Researcher: The nanobody covers a mostly helical surface of the S23 ribosomal protein from Bacteroidota, where hydrophobic side chains lie among acidic residues and lysines, with loop residues alongside.

The target sequence is: MVEKTKFKFEKLRIWQDAMNLGEQINLIADDFPKKEAYNLSSQICRAADSVALNISEGSIVQSKPEFRKFLGYSVRSLAEVVTCLYKASNRAYISDKEFEKLYDCCFKLMNMIIAFRNKI

The starting nanobody sequence is: EVQLVESGGGLVQPGGSLTLSCAASGFTIRRFRMAWYRQAPGKKRELVAGIGLLDTTDYMDSVKGRFTISRDNAKNSVYLQMNSLRAEDTAVYYCAARRGSYGGGIQYWGQGTLVTVSS

Computed backbone of the complex, before any changes:
């Protein structure tokens, strides 16, 4: 089935990158020890998924101030993801290279969201 | 049942190239960290190359720039491209898979494929 982009947020690079971040976080968090299933795994997955969810929700409203508010929520969710990545690294759940890749992704995405928010 | 089957080993001259393949069955490699190990006669088995869940790669120092690990999740396979082969690369090469917390042991091992680098 050929996917078509009917919603305007589907064309936003920040949304596309946030969706990819969510999938990457899900992949690594699924591999955390079972004791983390309702703790760190749940926390990081929720935070990572919220980045894209807030972008899409903000995009649909017909109010630039409201869109900016939701983009702010996405930035806050990224800070939570980074904190959880440090916890995962400290607990040896992910490799240094996995941490670096996700950390850099979060940093770049945060800057893109802030820049986008400033221009709308 | 779960299997990792290596292929592509053989005799090659110094400076030559080989591509090792590892075909997985009984599980999907997408959620596994995959690696190649090798064991030369009389030596301990050593990590050669690893590829993480996000396709991040790591290599032992002596093979950096010469070997490349890759994976194809659609073909359920892992590869090791070996270039500029040296006599010291002679070993049995094993494919390995890890799932669970990082730092856990290898969950699945292949049977190995022999690589001989000799004039």
């Amino acid at each position: 089935m050929v996917e078509k982009t009917k919603f305007k947020f589907e064309k936003l690079r920040i949304w596309q990158d946030a969706m990819n971040l969510g999938e990457q976080i899900n992949l690594i968090a699924d591999d955390f020890p079972k004791k983390e299933a309702y703790n760190l795994s749940s926390q990081i997955c929720r935070a990572a998924d919220s980045v894209a969810l807030n972008i899409s929700e903000g995009s649909i409203v017909q109010s630039k101030p409201e869109f900016r508010k939701f983009l702010g929520y996405s930035v806050r969710s990224l800070a939570e993801v980074v904190t959880c990545l440090y916890k995962a690294s400290n607990r040896a759940y992910i490799s240094d290279k996995e941490f670096e890749k996700l950390y850099d992704c979060c940093f770049k995405l945060m800057n893109m969201i802030i820049a986008f928010r400033n221009k709308i | 049942e779960v299997q990792l089957v290596e292929s592509g080993g053989g005799l090659v001259q110094p400076g030559g190239s080989l591509t090792l393949s590892c075909a997985a069955s009984g599980f999907t490699i997408r959620r596994f960290r995959m690696a190649w190990y090798r064991q030369a006669p009389g030596k301990k088995r050593e990590l050669v190359a690893g590829i993480g869940l996000l396709d991040t790669t790591d290599y032992m120092d002596s093979v950096k720039g010469r070997f490349t690990i890759s994976r194809d999740n659609a073909k359920n396979s892992v590869y090791l491209q070996m270039n500029s082969l040296r006599a010291e690369d002679t070993a049995v090469y094993y494919c390995a898979a890890r799932r669970g917390s990082y730092g856990g042991g290898i969950q699945y091992w292949g049977q190995g494929t022999l690589v001989t680098v000799s004039s």

Modeller: Every structure and binding change here is a computational prediction, not an observation. Numbering runs sequentially along each chain, without an antibody scheme. All three binding loops, CDR1, CDR2 and CDR3, reach the target. Each trial is compared with the parent sequence, the best design so far.

Researcher: The first trial makes Y102R and G104D in CDR3. Y102 rests against target Y93, I94 and S95, while G104 has no steady contact. Is the pair harmful or helpful to the complex?

Modeller: Helpful, in the prediction, and this variant becomes the parent sequence. R102 keeps only target Y93, and D104 grazes target P33 and K34. The new charges may suit this surface, but neither mutation can be credited alone.

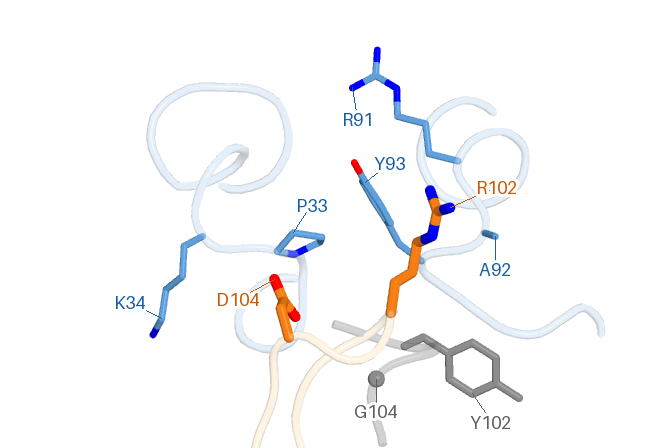
Y102R and G104D near target P33, K34 and Y93, with the old binder overlaid on the new pose, old side chains gray, new ones orange and target residues blue. The close-ups each come from a single predicted structure, whose polar contacts are dashed; the text counts only contacts that most of the models share.

Researcher: R30 in CDR1 brushes target L27, and D58 in CDR2 forms a salt bridge with target K97. Do R30K and D58E favour binding or disfavour it?

Modeller: Neither, the model suggests, so the parent sequence stays. K30 still brushes L27, E58 hardly reaches K97, and binder S101 leaves target P33. That salt bridge appears to contribute little.

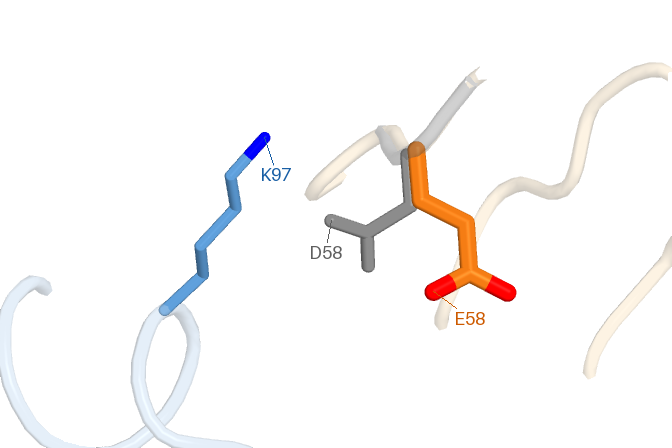
D58E beside target K97.

Researcher: S101 in CDR3 hydrogen-bonds to the backbone of target D31 and Y93 and lies against P33 and Y93. Is binding lost with S101M?

Modeller: No, predicted binding improves, and S101M is carried forward. Methionine lies along target Y93, I94 and S95, the stretch binder Y102 originally covered. Covering it with a flexible nonpolar side chain probably outweighs serine's hydrogen bonds. Binder R99 also gains a salt bridge to target D31 and a hydrogen bond to the D30 backbone.

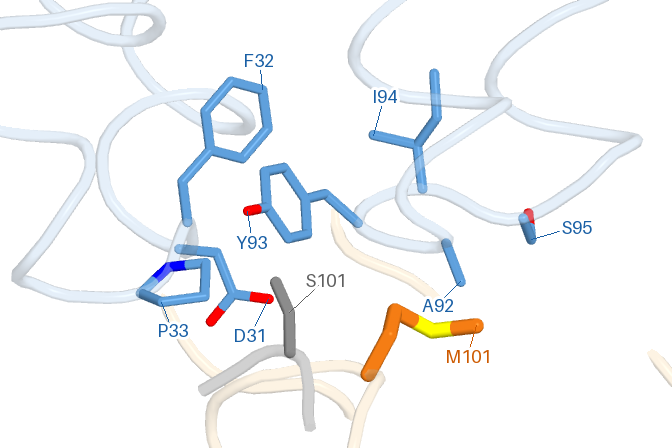
S101M among target D31, P33, Y93, I94 and S95.

Researcher: G52 in CDR2 just reaches target E98, and the backbone of G100 in CDR3 hydrogen-bonds to target D31. Could you say whether G52P with G100F is a favourable change?

Modeller: It is predicted to be strongly unfavourable. No reliable bound arrangement emerges, so there are no new contacts to read. Proline restricts the backbone and phenylalanine needs room, so either could disturb a loop that relies on glycine.

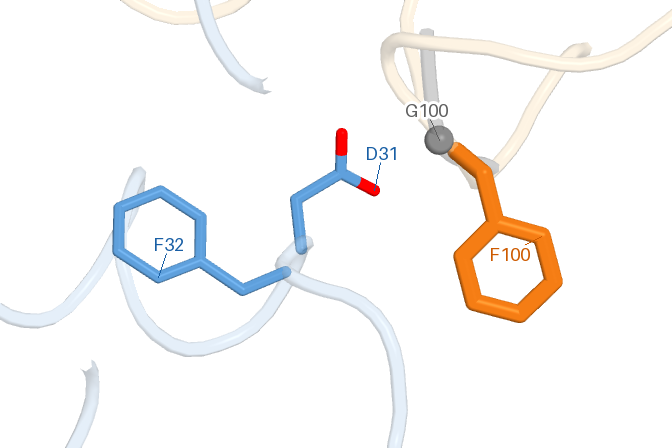
G100F overlaid on the earlier pose, near target D31 and F32.

Researcher: Binder D58 pairs with target K97, and binder R102 now rests on target A92 and Y93. Is binding worse or better with D58Y and R102K?

Modeller: Neither; computed binding is about unchanged, and the parent sequence stands. Y58 has no lasting contact, while K102 keeps A92. Again the K97 salt bridge looks dispensable, and lysine may preserve a useful positive charge.

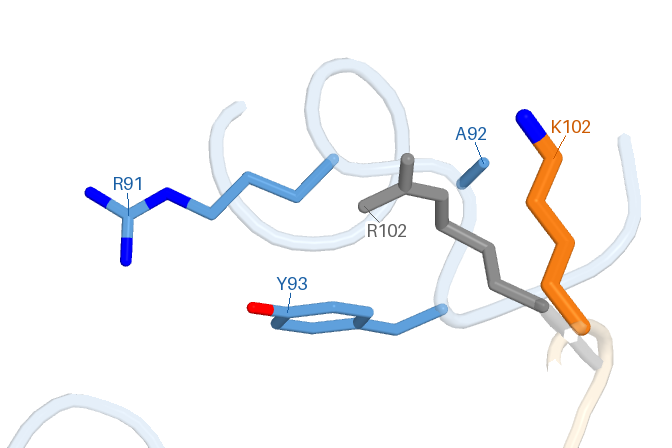
R102K beside target R91, A92 and Y93.

Researcher: In CDR1, R31 hydrogen-bonds to target N26, lies on L27 and pairs with D30. Binder R33 forms salt bridges with target D31 and E98. Do R31Y and R33G compromise recognition?

Modeller: Yes, predicted recognition is severely compromised, and the binder cannot be placed with confidence. Removing two positive charges that face acidic residues is a likely cause, though this trial cannot separate them.

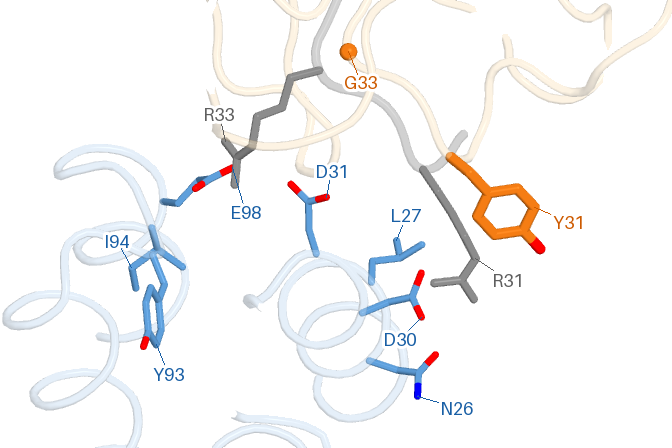
R31Y and R33G near target N26, D30, D31 and E98.

Researcher: Binder D58 bridges to target K97, and binder M101 covers target Y93, I94 and S95. Are D58E and M101S harmful or helpful?

Modeller: Harmful, by prediction. E58 scarcely meets K97. S101 hydrogen-bonds to the backbone of target A92 and Y93 and touches Y93 and I94, but not S95. Since D58E was part of a neutral pair earlier, losing methionine's nonpolar bulk is the likelier cost.

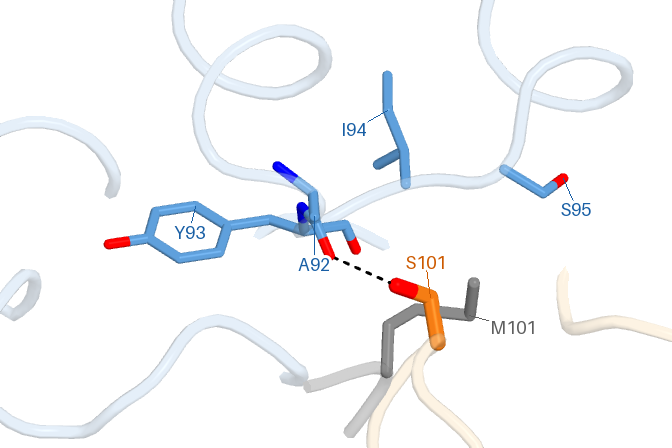
M101S beside target A92, Y93, I94 and S95.

Researcher: In CDR2, L54 nestles among target Q24, I28, E98, K101 and L102, and T56 touches target K97 and E98. Do L54Y and T56H favour binding or disfavour it?

Modeller: They heavily disfavour it in the model, leaving no dependable structure for the complex. Leucine seems well fitted to the space between the helices, and a ring at either position may crowd the interface.

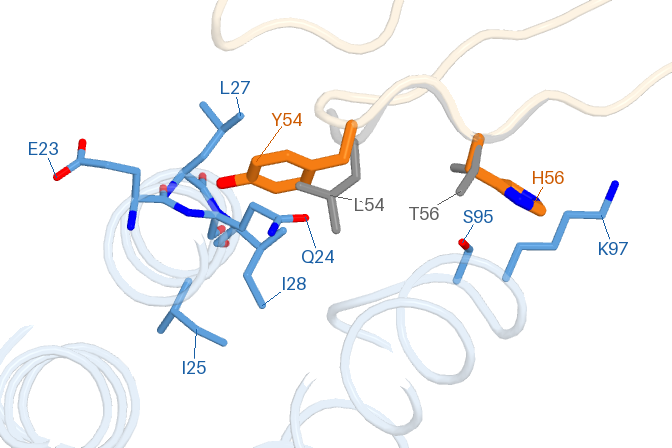
L54Y and T56H overlaid on the earlier pose, near target Q24, I28 and K97.

Researcher: Binder R31 meets target N26, L27 and D30, while R99 in CDR3 forms salt bridges with target D30 and D31. Is binding lost with R31I and R99Y?

Modeller: Yes, predicted binding declines. I31 only skims L27, and Y99 leans on D31 without pairing charges. CDR2 contacts change too: L53 leaves target D31, and T56 trades target E98 for K101. Neither new side chain can balance the two aspartates, which probably explains the decline.

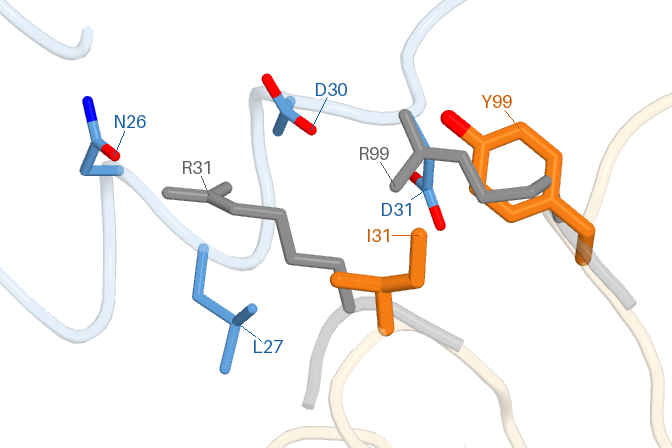
R99Y and R31I near target N26, L27, D30 and D31.

Researcher: Binder R99 holds both those aspartates, and its neighbour G100 makes a backbone hydrogen bond to target D31. Is R99K with G100R a favourable change?

Modeller: No, it is computed to be very unfavourable. K99 bridges only to D31, losing D30, and R100 hydrogen-bonds to the D31 backbone. Extra positive charge is apparently not enough. Arginine's broad tip may span two acids better than lysine does, and position 100 may need glycine's backbone freedom.

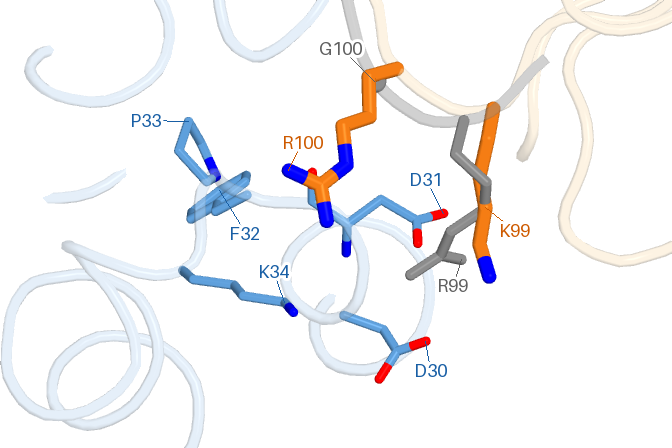
R99K and G100R beside target D30, D31 and F32.

Researcher: Binder G52 lightly touches target E98, and binder R102 sits on target A92 and Y93. Is binding worse or better with G52I and R102E?

Modeller: Far worse, the model predicts. I52 presses on E98, binder T56 loses its contact there, and E102 has no stable partner. Isoleucine may push its own loop out of place, while glutamate reverses the charge near a partly acidic surface. Either could be responsible.

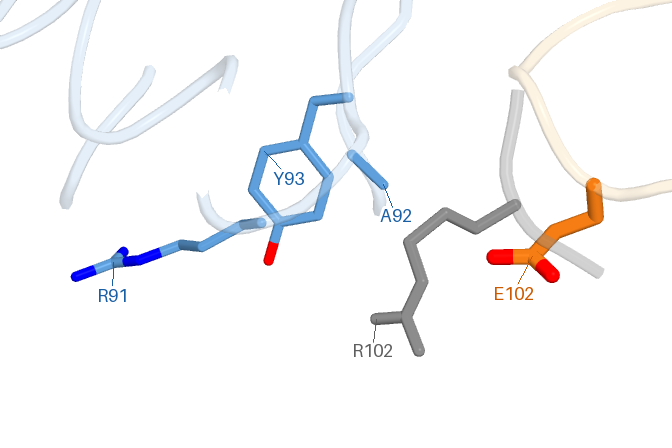
R102E near target R91, A92 and Y93.

Researcher: Binder R31 has its hydrogen bond to target N26, its contact with L27 and its salt bridge to D30. Does R31N alone compromise recognition?

Modeller: No, predicted recognition is essentially unaffected, and the parent sequence is kept. N31 makes only glancing contact with target L27, D30 and D31, so arginine's bonds here seem to add little. That points toward R33G and R99Y in the earlier pairs, although tyrosine or isoleucine at position 31 could carry costs that asparagine does not.

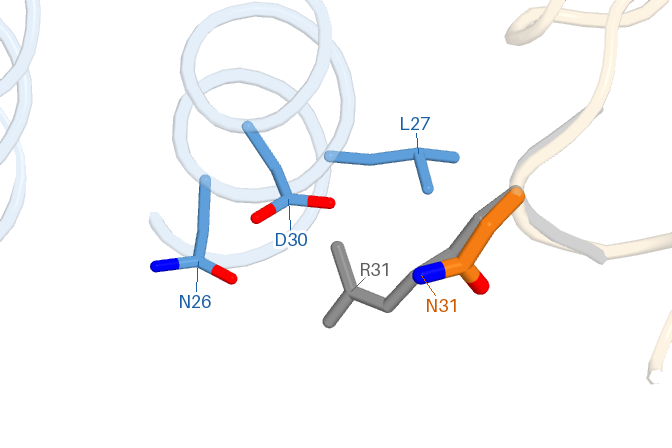
R31N beside target N26, L27 and D30.

Researcher: In CDR3, G100 bonds through its backbone to target D31, and R102 contacts target A92 and Y93. Are G100N and R102Y harmful or helpful?

Modeller: Harmful, as modelled. N100 barely reaches D31, while Y102 lies on target F32 and P33 and hydrogen-bonds to the D31 backbone. In CDR2, L53 loses target D31, T56 swaps target E98 for K101, and T57 loses its backbone bond to target K97. The altered CDR3 may shift how the whole binder sits, with the blame hard to divide.

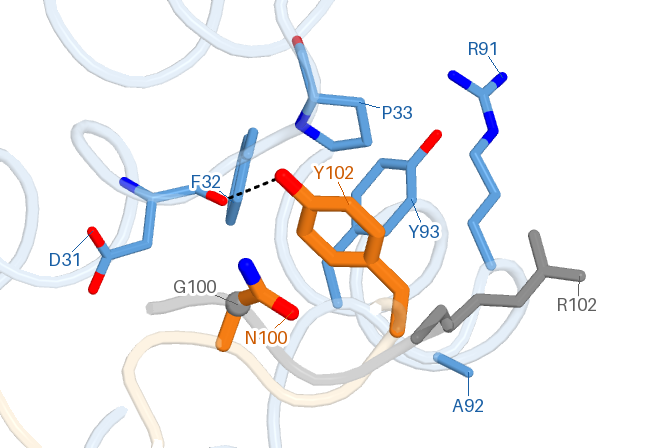
R102Y and G100N near target D31, F32, P33 and Y93.

Researcher: Binder G52 sits at the edge of target E98. Binder L54 fills the hollow by target I28 and L102, with a backbone hydrogen bond to K101. Do G52Y and L54R favour binding or disfavour it?

Modeller: They strongly disfavour predicted binding, and no trustworthy placement results. Tyrosine may not fit where glycine was, and arginine would bring a charge into a partly hydrophobic site beside a lysine.

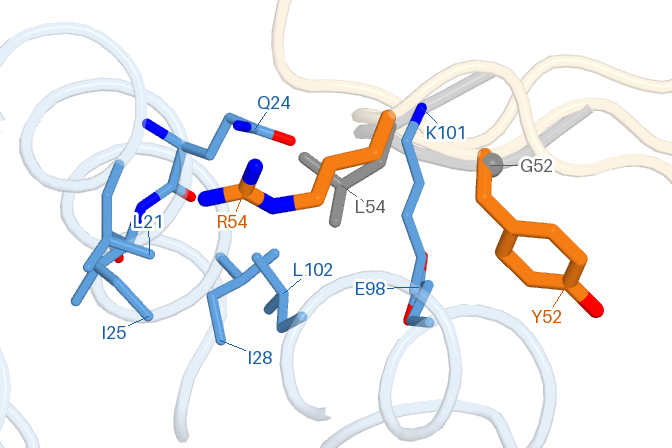
L54R and G52Y overlaid on the earlier pose, near target I28, E98, K101 and L102.

Researcher: Binder L53 lies against target L27, I28 and D31, with its backbone bonded to E98, and binder L54 occupies the adjoining hollow. Is binding lost with L53I and L54E?

Modeller: Yes, computed binding falls sharply, and the bound geometry is too uncertain to interpret. Burying glutamate near target I28, L102 and E98 is probably costly. Isoleucine stays hydrophobic, but it branches closer to the backbone and may also fit poorly.

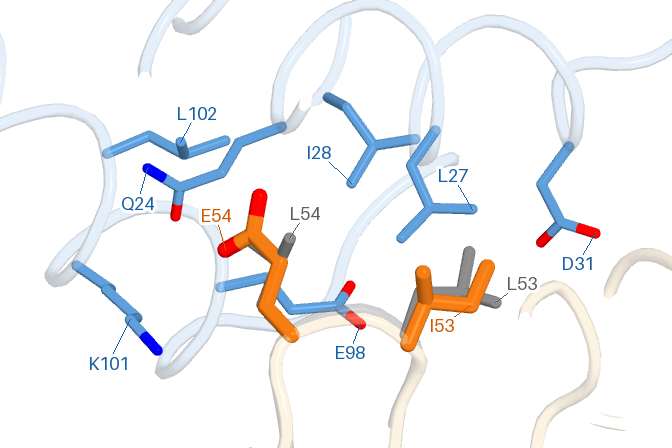
L54E and L53I overlaid on the earlier pose, among target L27, I28, E98 and L102.

Researcher: R98 and I106 in CDR3 have no persistent contact with the target. Could you say whether R98Q with I106E is a favourable change?

Modeller: Yes, it is predicted to be favourable, and both mutations join the parent sequence. Neither Q98 nor E106 engages the target steadily. Binder M101 gains contact with target A92 while binder R102 loses it. An indirect effect on loop shape or charge is possible, but the contacts do not explain the gain.

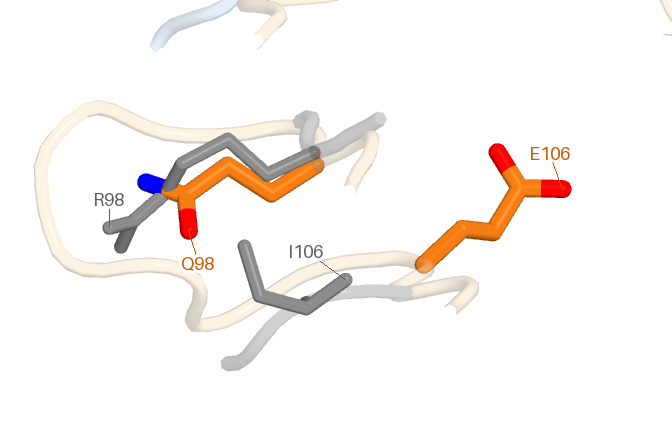
R98Q and I106E, with no target residue close enough to be drawn.

Researcher: Binder L53 covers target L27, I28 and D31, and binder R102 now hydrogen-bonds to the backbone of target R91. Is binding worse or better with L53H and R102Q?

Modeller: Worse, in the prediction. H53 touches the same three residues and adds a hydrogen bond to D31, but the backbone bond to target E98 is gone. Q102 only grazes target A92. A polar ring may suit L27 and I28 less well than leucine, and losing arginine could also matter.

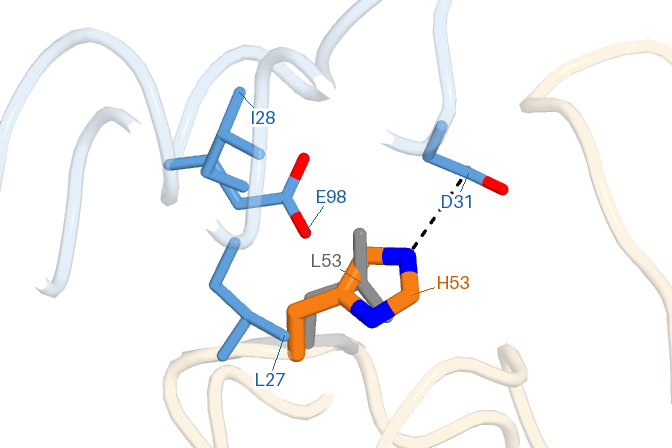
L53H among target L27, I28, D31 and E98.

Researcher: Binder L53 and L54 together cover the patch around target L27, I28 and L102. Do L53Y and L54T compromise recognition?

Modeller: Yes, modelled recognition is badly compromised, with no convincing arrangement of the two proteins. Tyrosine may be too large for the first site, and threonine too short and polar for the second.

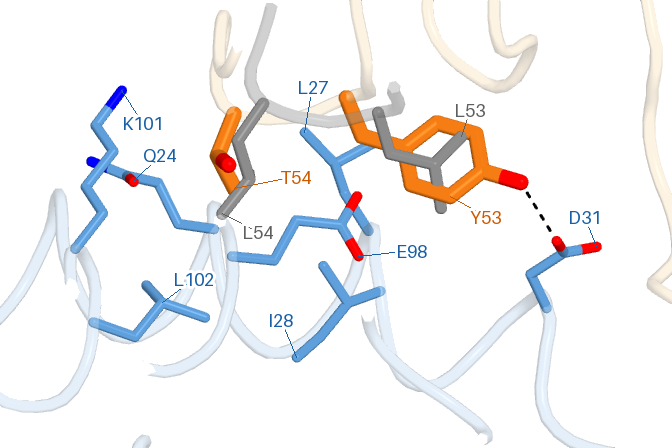
L54T and L53Y overlaid on the earlier pose, near target Q24, L27, I28 and L102.

Researcher: Which variant ranks highest overall?

Modeller: The one carrying R98Q, S101M, Y102R, G104D and I106E. It is predicted to bind far better than the starting design, and its interface is modelled with confidence.

Its sequence is: EVQLVESGGGLVQPGGSLTLSCAASGFTIRRFRMAWYRQAPGKKRELVAGIGLLDTTDYMDSVKGRFTISRDNAKNSVYLQMNSLRAEDTAVYYCAAQRGMRGDGEQYWGQGTLVTVSS

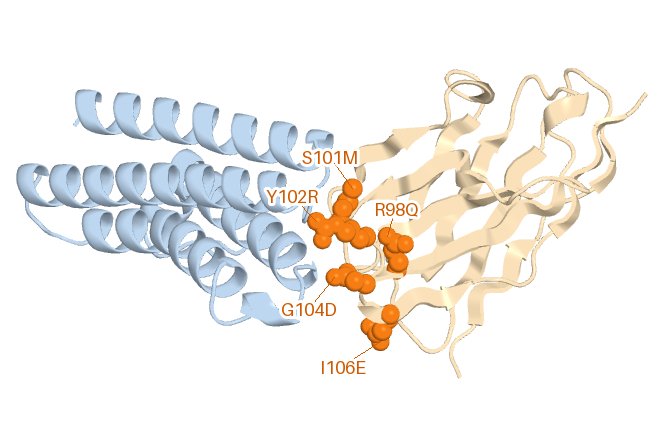
The whole final complex, with the target pale blue, the binder pale orange and side chains that differ from the start as orange spheres.

Researcher: What does this target want from a binder?

Modeller: The predictions favour a hydrophobic centre bordered by well-placed positive charges. Leucines at binder positions 53 and 54 cover target L27, I28 and L102, while arginines at binder positions 33 and 99 engage the acidic group of target D30, D31 and E98. Methionine at binder position 101, lying along target A92 to S95, is the one gain isolated by a single mutation. The other preferences rest largely on paired mutations and are less certain.

At binder position 102, the predictions favour arginine or lysine. Binder Q98, D104 and E106 accompany gains despite little or no direct contact, and positions 30, 31 and 58 tolerate some substitutions, even at the cost of a salt bridge. The predictions weigh against replacing binder G52 or G100, putting charged, polar or aromatic side chains in place of the two leucines, and giving up binder R33 or R99.